# Designing a nanobody against a DUF86 protein

The target was a DUF86 domain-containing protein from Candidatus Desantisbacteria.

Target sequence: MKDEDKDKFFIHSIFEEIKKIENFVENETYATFIKDEKLQYAIYKAFENIGEASKNISTGLKEKHTDIPWRELAGLRDKLSHGYFGIDCERIWEAVHRDVPAVKAGIEKLINE

Starting nanobody (VHH, 126 residues): QVQLVESGGGLVQAGGSLRLSCAASGRTHILVGTGWFRQAPGKEREIVGAIKFVRNKLYYADSVRGRVTISRDYAQNTVYLQMNSLKPEDTAVYYCAAVDRGGGRVATRPEDYAYWGQGTQVTVSS

Predicted starting complex, target first:
């Protein structure tokens, strides 16, 4: 598989995980989110998948699209947890409303190239 | 515990452009959307446009559609209202507002918004 085909696969994977997050939170507030442990884990797992997919994307593509915060995406899982002890709900909720919309905009451009 | 501060207002000639900024501080992680409202002398406060952060859902009032654009600076936690082709009837105090709850649609009524800025004057001369 050429790097170009591999990059397209992982870019699409990131886009699909973003769409999952958007669906999960569509009718939620911070107050309902912090009471729903299943939802918290589902969103955290989606961010894990995004981070892993971003690590598999070629350096060449990343250098062409610096508007996407690739390094932050790759480390996102670690920033969204209290390490061993669990999930940081405030940071997850912030990422859903800040990072996800920002990344989605860049990913959509890549998909349409 | 959420503070909103507008900036970028001023005097501009008809046909000109302005970009208003809404900077949010405090407990901003609870916010799910931002709206821009305006109030001209003797008129009711009216929606100009709004964004719901999930999916970047946008709404623009008919009176400004095609002339305004809402965008975000995610790093600075700031929402912008870019206004082009300004007309004297756009003269008003412009307010930034934010919402911490809601369903899947963009909030458009002033009573839907929990947090408000102090406003910034925009004056469009003919």
């Amino acid at each position: 598989m050429k790097d170009e085909d591999k990059d397209k696969f992982f870019i699409h994977s990131i886009f699909e995980e973003i769409k999952k997050i958007e669906n999960f939170v569509e009718n939620e507030t911070y107050a309902t989110f912090i009471k729903d442990e299943k939802l918290q884990y589902a969103i955290y797992k989606a961010f894990e998948n995004i981070g892993e997919a971003s690590k598999n994307i070629s350096t060449g593509l990343k250098e062409k699209h610096t508007d996407i915060p690739w390094r932050e995406l790759a480390g996102l899982r670690d920033k969204l947890s209290h390490g061993y002890f669990g999930i940081d709900c405030e940071r997850i909720w912030e990422a859903v409303h800040r990072d996800v919309p920002a990344v989605k905009a860049g990913i959509e451009k890549l998909i349409n190239e | 515990q959420v503070q909103l501060v507008e900036s970028g207002g001023g005097l501009v000639q008809a046909g000109g452009s302005l970009r208003l900024s809404c900077a949010a501080s405090g407990r901003t992680h609870i916010l799910v959307g931002t709206g821009w409202f305006r109030q001209a002398p003797g008129k009711e406060r009216e929606i100009v446009g709004a964004i719901k952060f999930v999916r970047n859902k946008l709404y623009y009032a008919d009176s400004v559609r095609g002339r305004v654009t809402i965008s975000r600076d995610y790093a600075q936690n700031t929402v912008y209202l870019q206004m082009n082709s300004l007309k004297p009837e756009d003269t008003a105090v412009y307010y930034c507002a934010a919402v911490d709850r809601g369903g899947g649609r963009v909030a458009t009524r002033p009573e839907d918004y929990a947090y408000w800025g102090q406003g910034t004057q925009v004056t469009v001369s003919s």

The target's site comprised two stretches. One ran from E22 to Y30 and included a loop at E26 to T29. The other was helical and ran from E90 to K104. Residues are numbered sequentially along each chain, without an antibody numbering scheme. All structures here were predicted, and every binding outcome was computed from them rather than measured.

Each mutant was made from the best design so far, called the template, and compared with it. The starting nanobody was the first template.

## F53->D

Carrying F53->D, the predicted complex appeared far less stable than the template's. In the binder's CDR2, F53 had rested against target H97. Aspartate replaced that aromatic surface with a short, charged group, and the mutant could not be placed reliably on the target. The template kept F53.

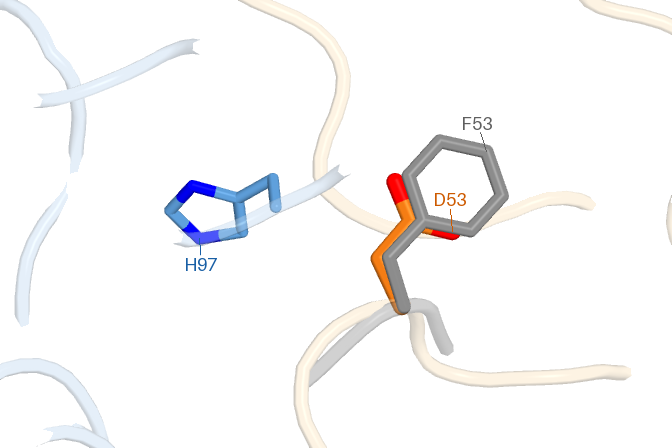
F53->D beside target H97, with the old side chain in gray, the new one in orange and the target in blue. Only one of the repeated predictions is pictured each time, with dashes for its possible hydrogen bonds; only those that persist from model to model count as bonds in the text.

## F53->H/V54->F/N56->L

According to the structural model, these three CDR2 mutations greatly decreased binding. Binder F53 had touched target H97, V54 had lain against target E22, V25 and H97, and N56 had hydrogen-bonded to the backbone of target P101. No dependable pose emerged, so the loss could not be traced to any one mutation. None was kept.

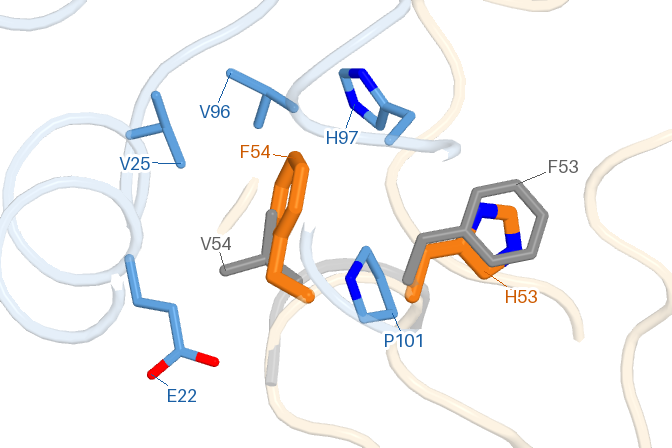
V54->F and F53->H with target E22, V25, V96, H97 and P101.

## H29->E

Relative to the template, H29->E was predicted to strongly disfavor complex formation. In CDR1, H29 had contacted target Y30 and E90, while its backbone hydrogen-bonded to target W93. The mutant had no trustworthy pose, but a negative charge near target E90 and E94 may have been repelled. H29 stayed.

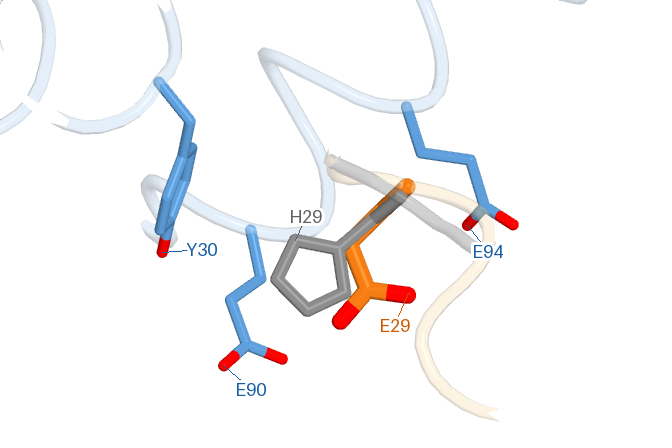
H29->E laid onto the template's pose, with target Y30, E90 and E94.

## H29->I

With H29->I, the modelled complex appeared about as stable as the template's. Isoleucine preserved histidine's contacts and added packing against target W93 and E94, while binder K52 gained a hydrogen bond to the backbone of target E26. A nonpolar residue thus seemed acceptable here, but the extra contacts brought no clear advantage, and the template was unchanged.

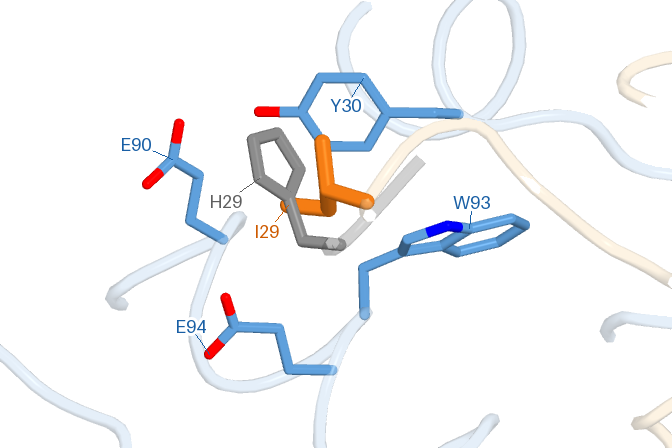
H29->I with target Y30, E90, W93 and E94.

## V32->A/F53->Y/R101->E

In the structural model, this combination increased binding. Binder Y53 kept an aromatic ring against target H97, which the shortened A32 in CDR1 now only grazed. In CDR3, E101 brushed target T29, as arginine had. Binder R55 gained a hydrogen bond to the backbone of target E22, and binder H29 lost its backbone bond to target W93. No single mutation could be credited, and all three entered the template.

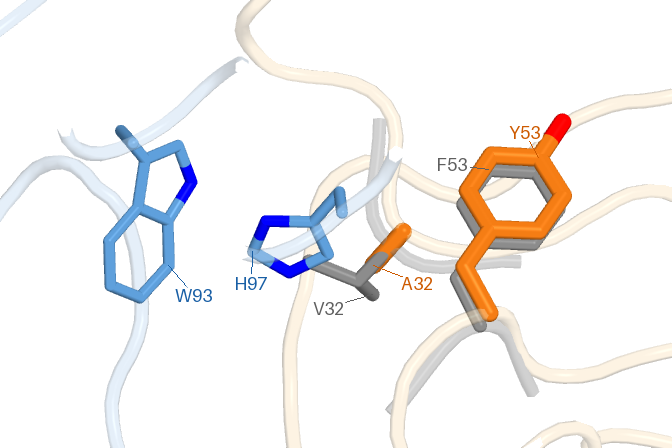
F53->Y and V32->A with target W93 and H97.

## Y53->W

Compared with the new template, Y53->W was predicted to disfavor complex formation. Tryptophan still met target H97, and binder H29, E101 and G104 gained contacts with target E90, T29 and E26, respectively. However, binder N56 lost its hydrogen bond and packing with target P101, and framework Y74 lost its packing against target R98. The larger ring may have shifted the binder, and it was not adopted.

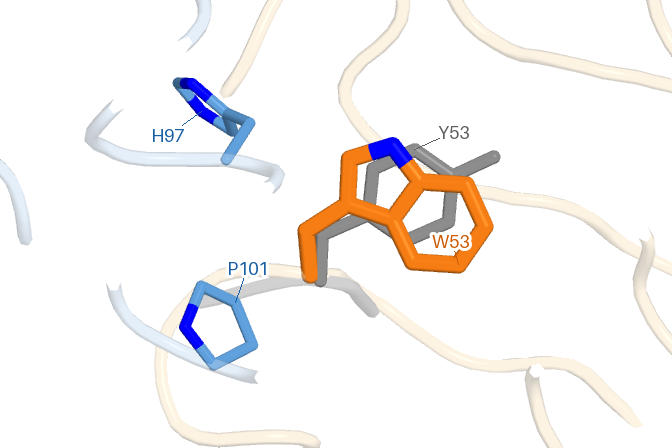
Y53->W with target H97 and P101.

## R55->H

Carrying R55->H, the computed complex appeared less stable than the template's. In CDR2, R55 had formed salt bridges with target E22 and E26, plus hydrogen bonds to target N23 and the E22 backbone. Histidine touched and hydrogen-bonded to E22, but was probably too short and too weakly charged to replace that network. A new backbone bond between binder G103 and target E28 did not compensate, and R55 remained.

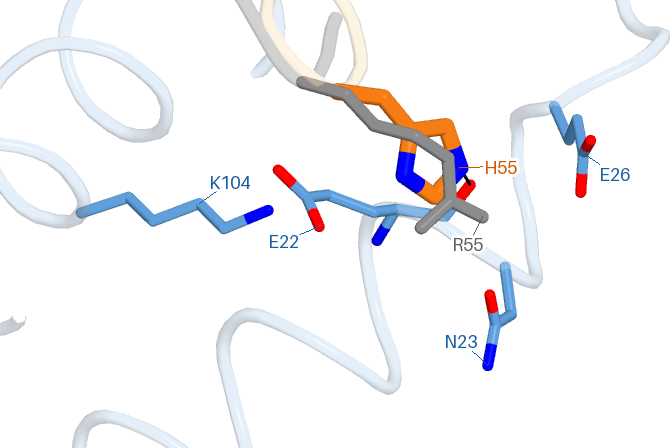
R55->H with target E22, N23, E26 and K104.

## I30->V

According to the model, I30->V left binding essentially unaffected. In CDR1, I30 had only skimmed target Y30 and W93, and the smaller valine made no lasting contact. There was apparently little to lose in this template, which kept I30.

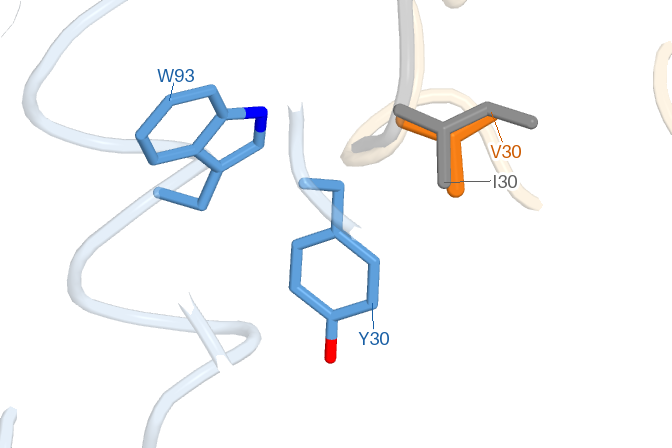
I30->V with target Y30 and W93.

## Y53->R

Relative to the template, Y53->R was expected to make complex formation much less favorable. A flexible, positively charged chain replaced the ring lying against target H97, and no reliable pose was found. Arginine was presumably a poor substitute for that packing surface, and the mutant was dropped.

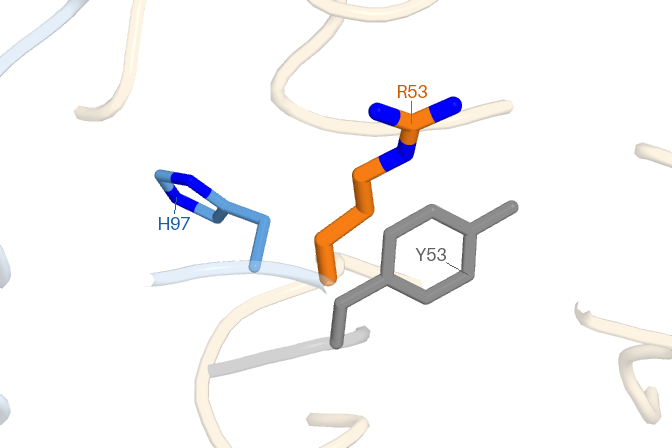
Y53->R beside target H97.

## Y53->H

With Y53->H, the predicted complex appeared far less stable than the template's. Histidine still touched target H97, but binder N56 lost its hydrogen bond and packing with target P101. Aromatic character alone seemed insufficient when the ring was smaller and more polar. Y53 was retained.

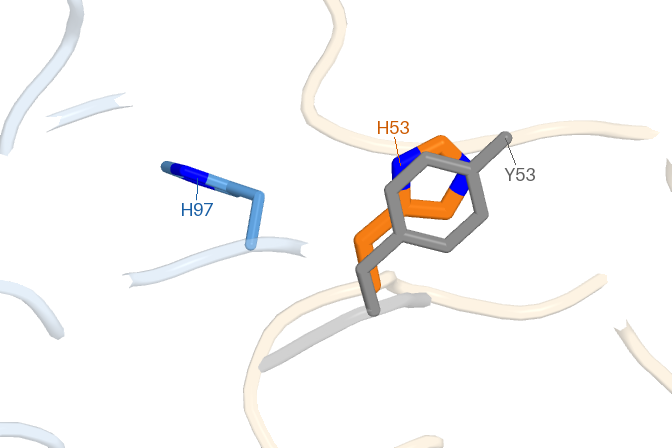
Y53->H beside target H97.

## Y53->N

The structural model indicated that Y53->N sharply decreased binding. Like histidine, asparagine maintained contact with target H97 while binder N56 lost its hold on target P101. This suggested that residue 53 helped position the rest of CDR2. The template stood.

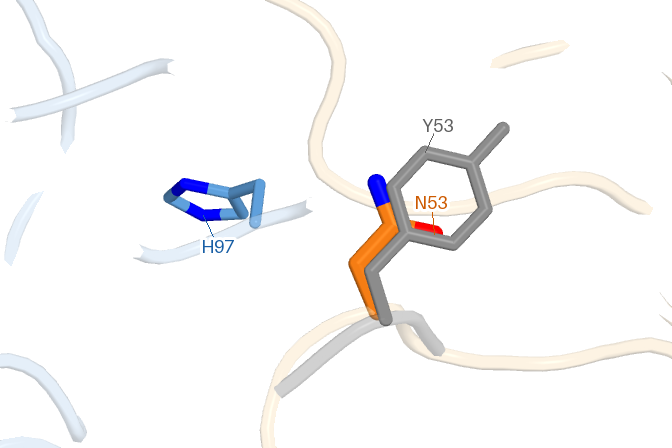
Y53->N beside target H97.

## R55->Y

Against the template, R55->Y was predicted to strongly disfavor complex formation. Tyrosine could not reproduce arginine's salt bridges to target E22 and E26, and the mutant had no convincing pose. Together with R55->H, this pointed to a need for positive charge and reach. R55 was kept.

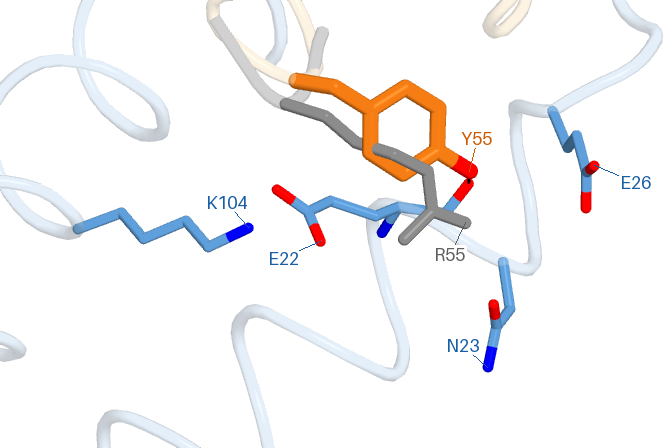
R55->Y with target E22, N23, E26 and K104.

## Y53->E

Carrying Y53->E, the modelled complex appeared much less stable than the template's. Glutamate removed the ring that had met target H97 and, like aspartate earlier, left the binder's placement uncertain. Charge of either sign seemed unsuitable here, and the mutation was discarded.

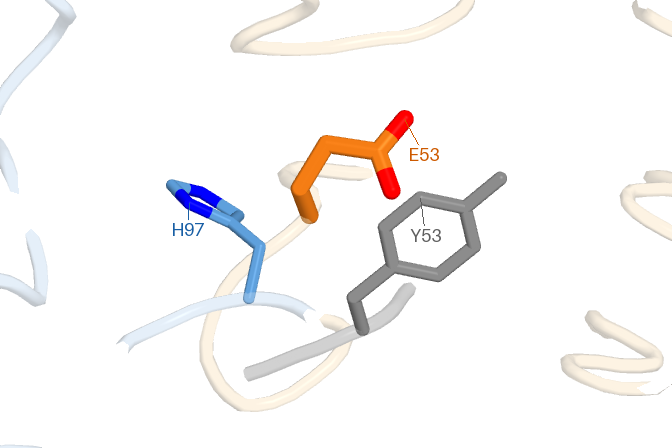
Y53->E beside target H97.

## A32->G/K52->D/N56->D

According to the model, these mutations greatly decreased binding. Binder A32 and K52 had lightly touched target H97 and E26, respectively, while N56 had packed against target P101 and bonded to its backbone. Two new carboxylates near target E22 and E26 could have caused repulsion, but without a reliable pose or single mutants, the cause remained unresolved. None was carried forward.

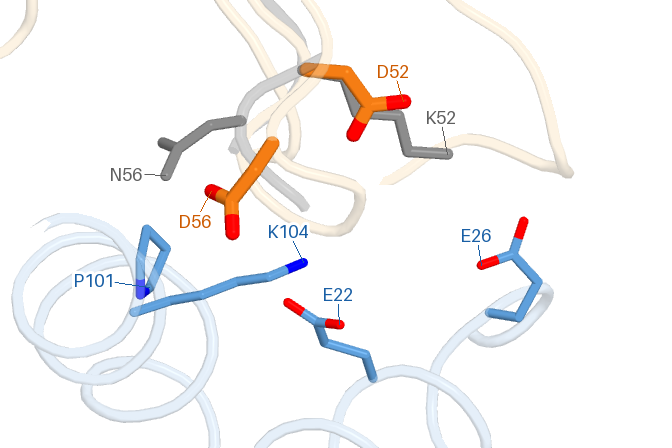
N56->D and K52->D laid onto the template's pose, with target E22, E26, P101 and K104.

## H29->F

Relative to the template, H29->F was predicted to favor complex formation. Phenylalanine lay against target Y30, E90 and E94, just as histidine had, so the contacts alone did not explain the gain. A larger, nonpolar ring may have fitted better against Y30. F29 joined the template.

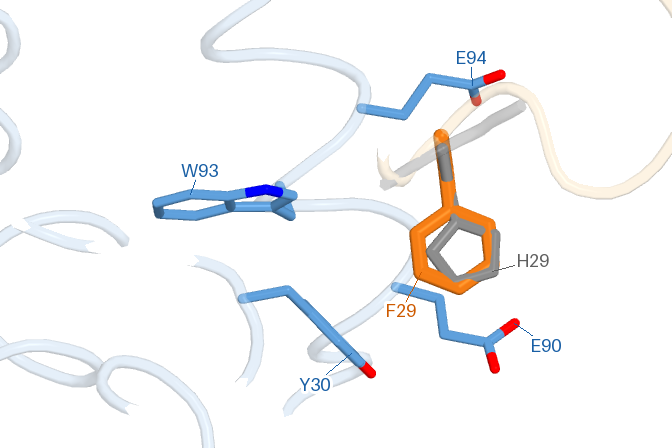
H29->F with target Y30, E90, W93 and E94.

## G102->S

With G102->S, the predicted complex appeared more stable than the template's. In CDR3, G102 had scarcely reached target E28 and T29. Serine packed against target V25, hydrogen-bonded to target H97 and formed backbone-to-backbone bonds with target N27 and E28. Binder I30 also settled against target Y30, and binder E101 against target N27 and T29. Serine's hydroxyl and less flexible backbone may have helped CDR3 bridge both stretches of the site. S102 was kept.

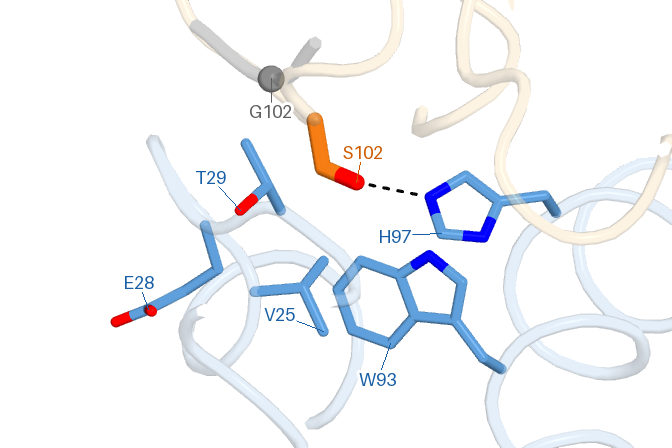
G102->S with target V25, E28, T29, W93 and H97.

## H29->F/V32->A/F53->Y/R101->E/G102->S

The best design carried these five mutations. It was predicted to bind far better than the starting nanobody, and its interface was modelled with confidence.

Final sequence: QVQLVESGGGLVQAGGSLRLSCAASGRTFILAGTGWFRQAPGKEREIVGAIKYVRNKLYYADSVRGRVTISRDYAQNTVYLQMNSLKPEDTAVYYCAAVDESGGRVATRPEDYAYWGQGTQVTVSS

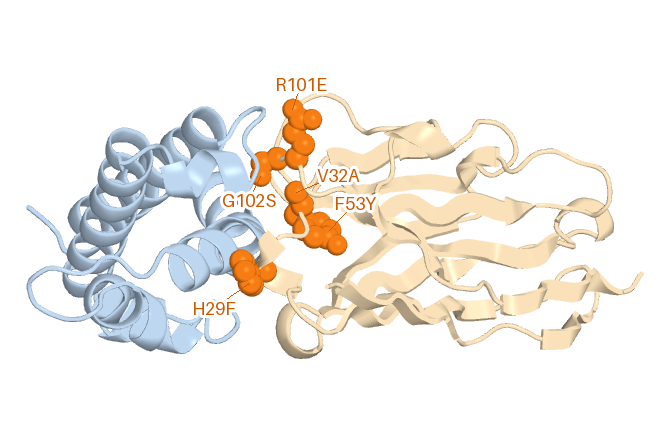
The final complex, with the target in pale blue, the binder in pale orange and side chains that differ from the start as orange spheres.

The predictions favored a binder anchored through CDR2. Position 53 suited tyrosine or phenylalanine against target H97, and position 55 suited arginine spanning target E22 and E26. They also favored phenylalanine at binder position 29, beside target Y30, and serine at 102, linking the target's loop to H97. Binder V54, N56 and framework R72, Y74 and A75 supplied further contacts, although none was mutated alone.

The predictions argued against charged, small polar or oversized side chains at binder position 53, against trading R55 for a ring, and against glutamate at position 29, next to the target's acidic E90 and E94.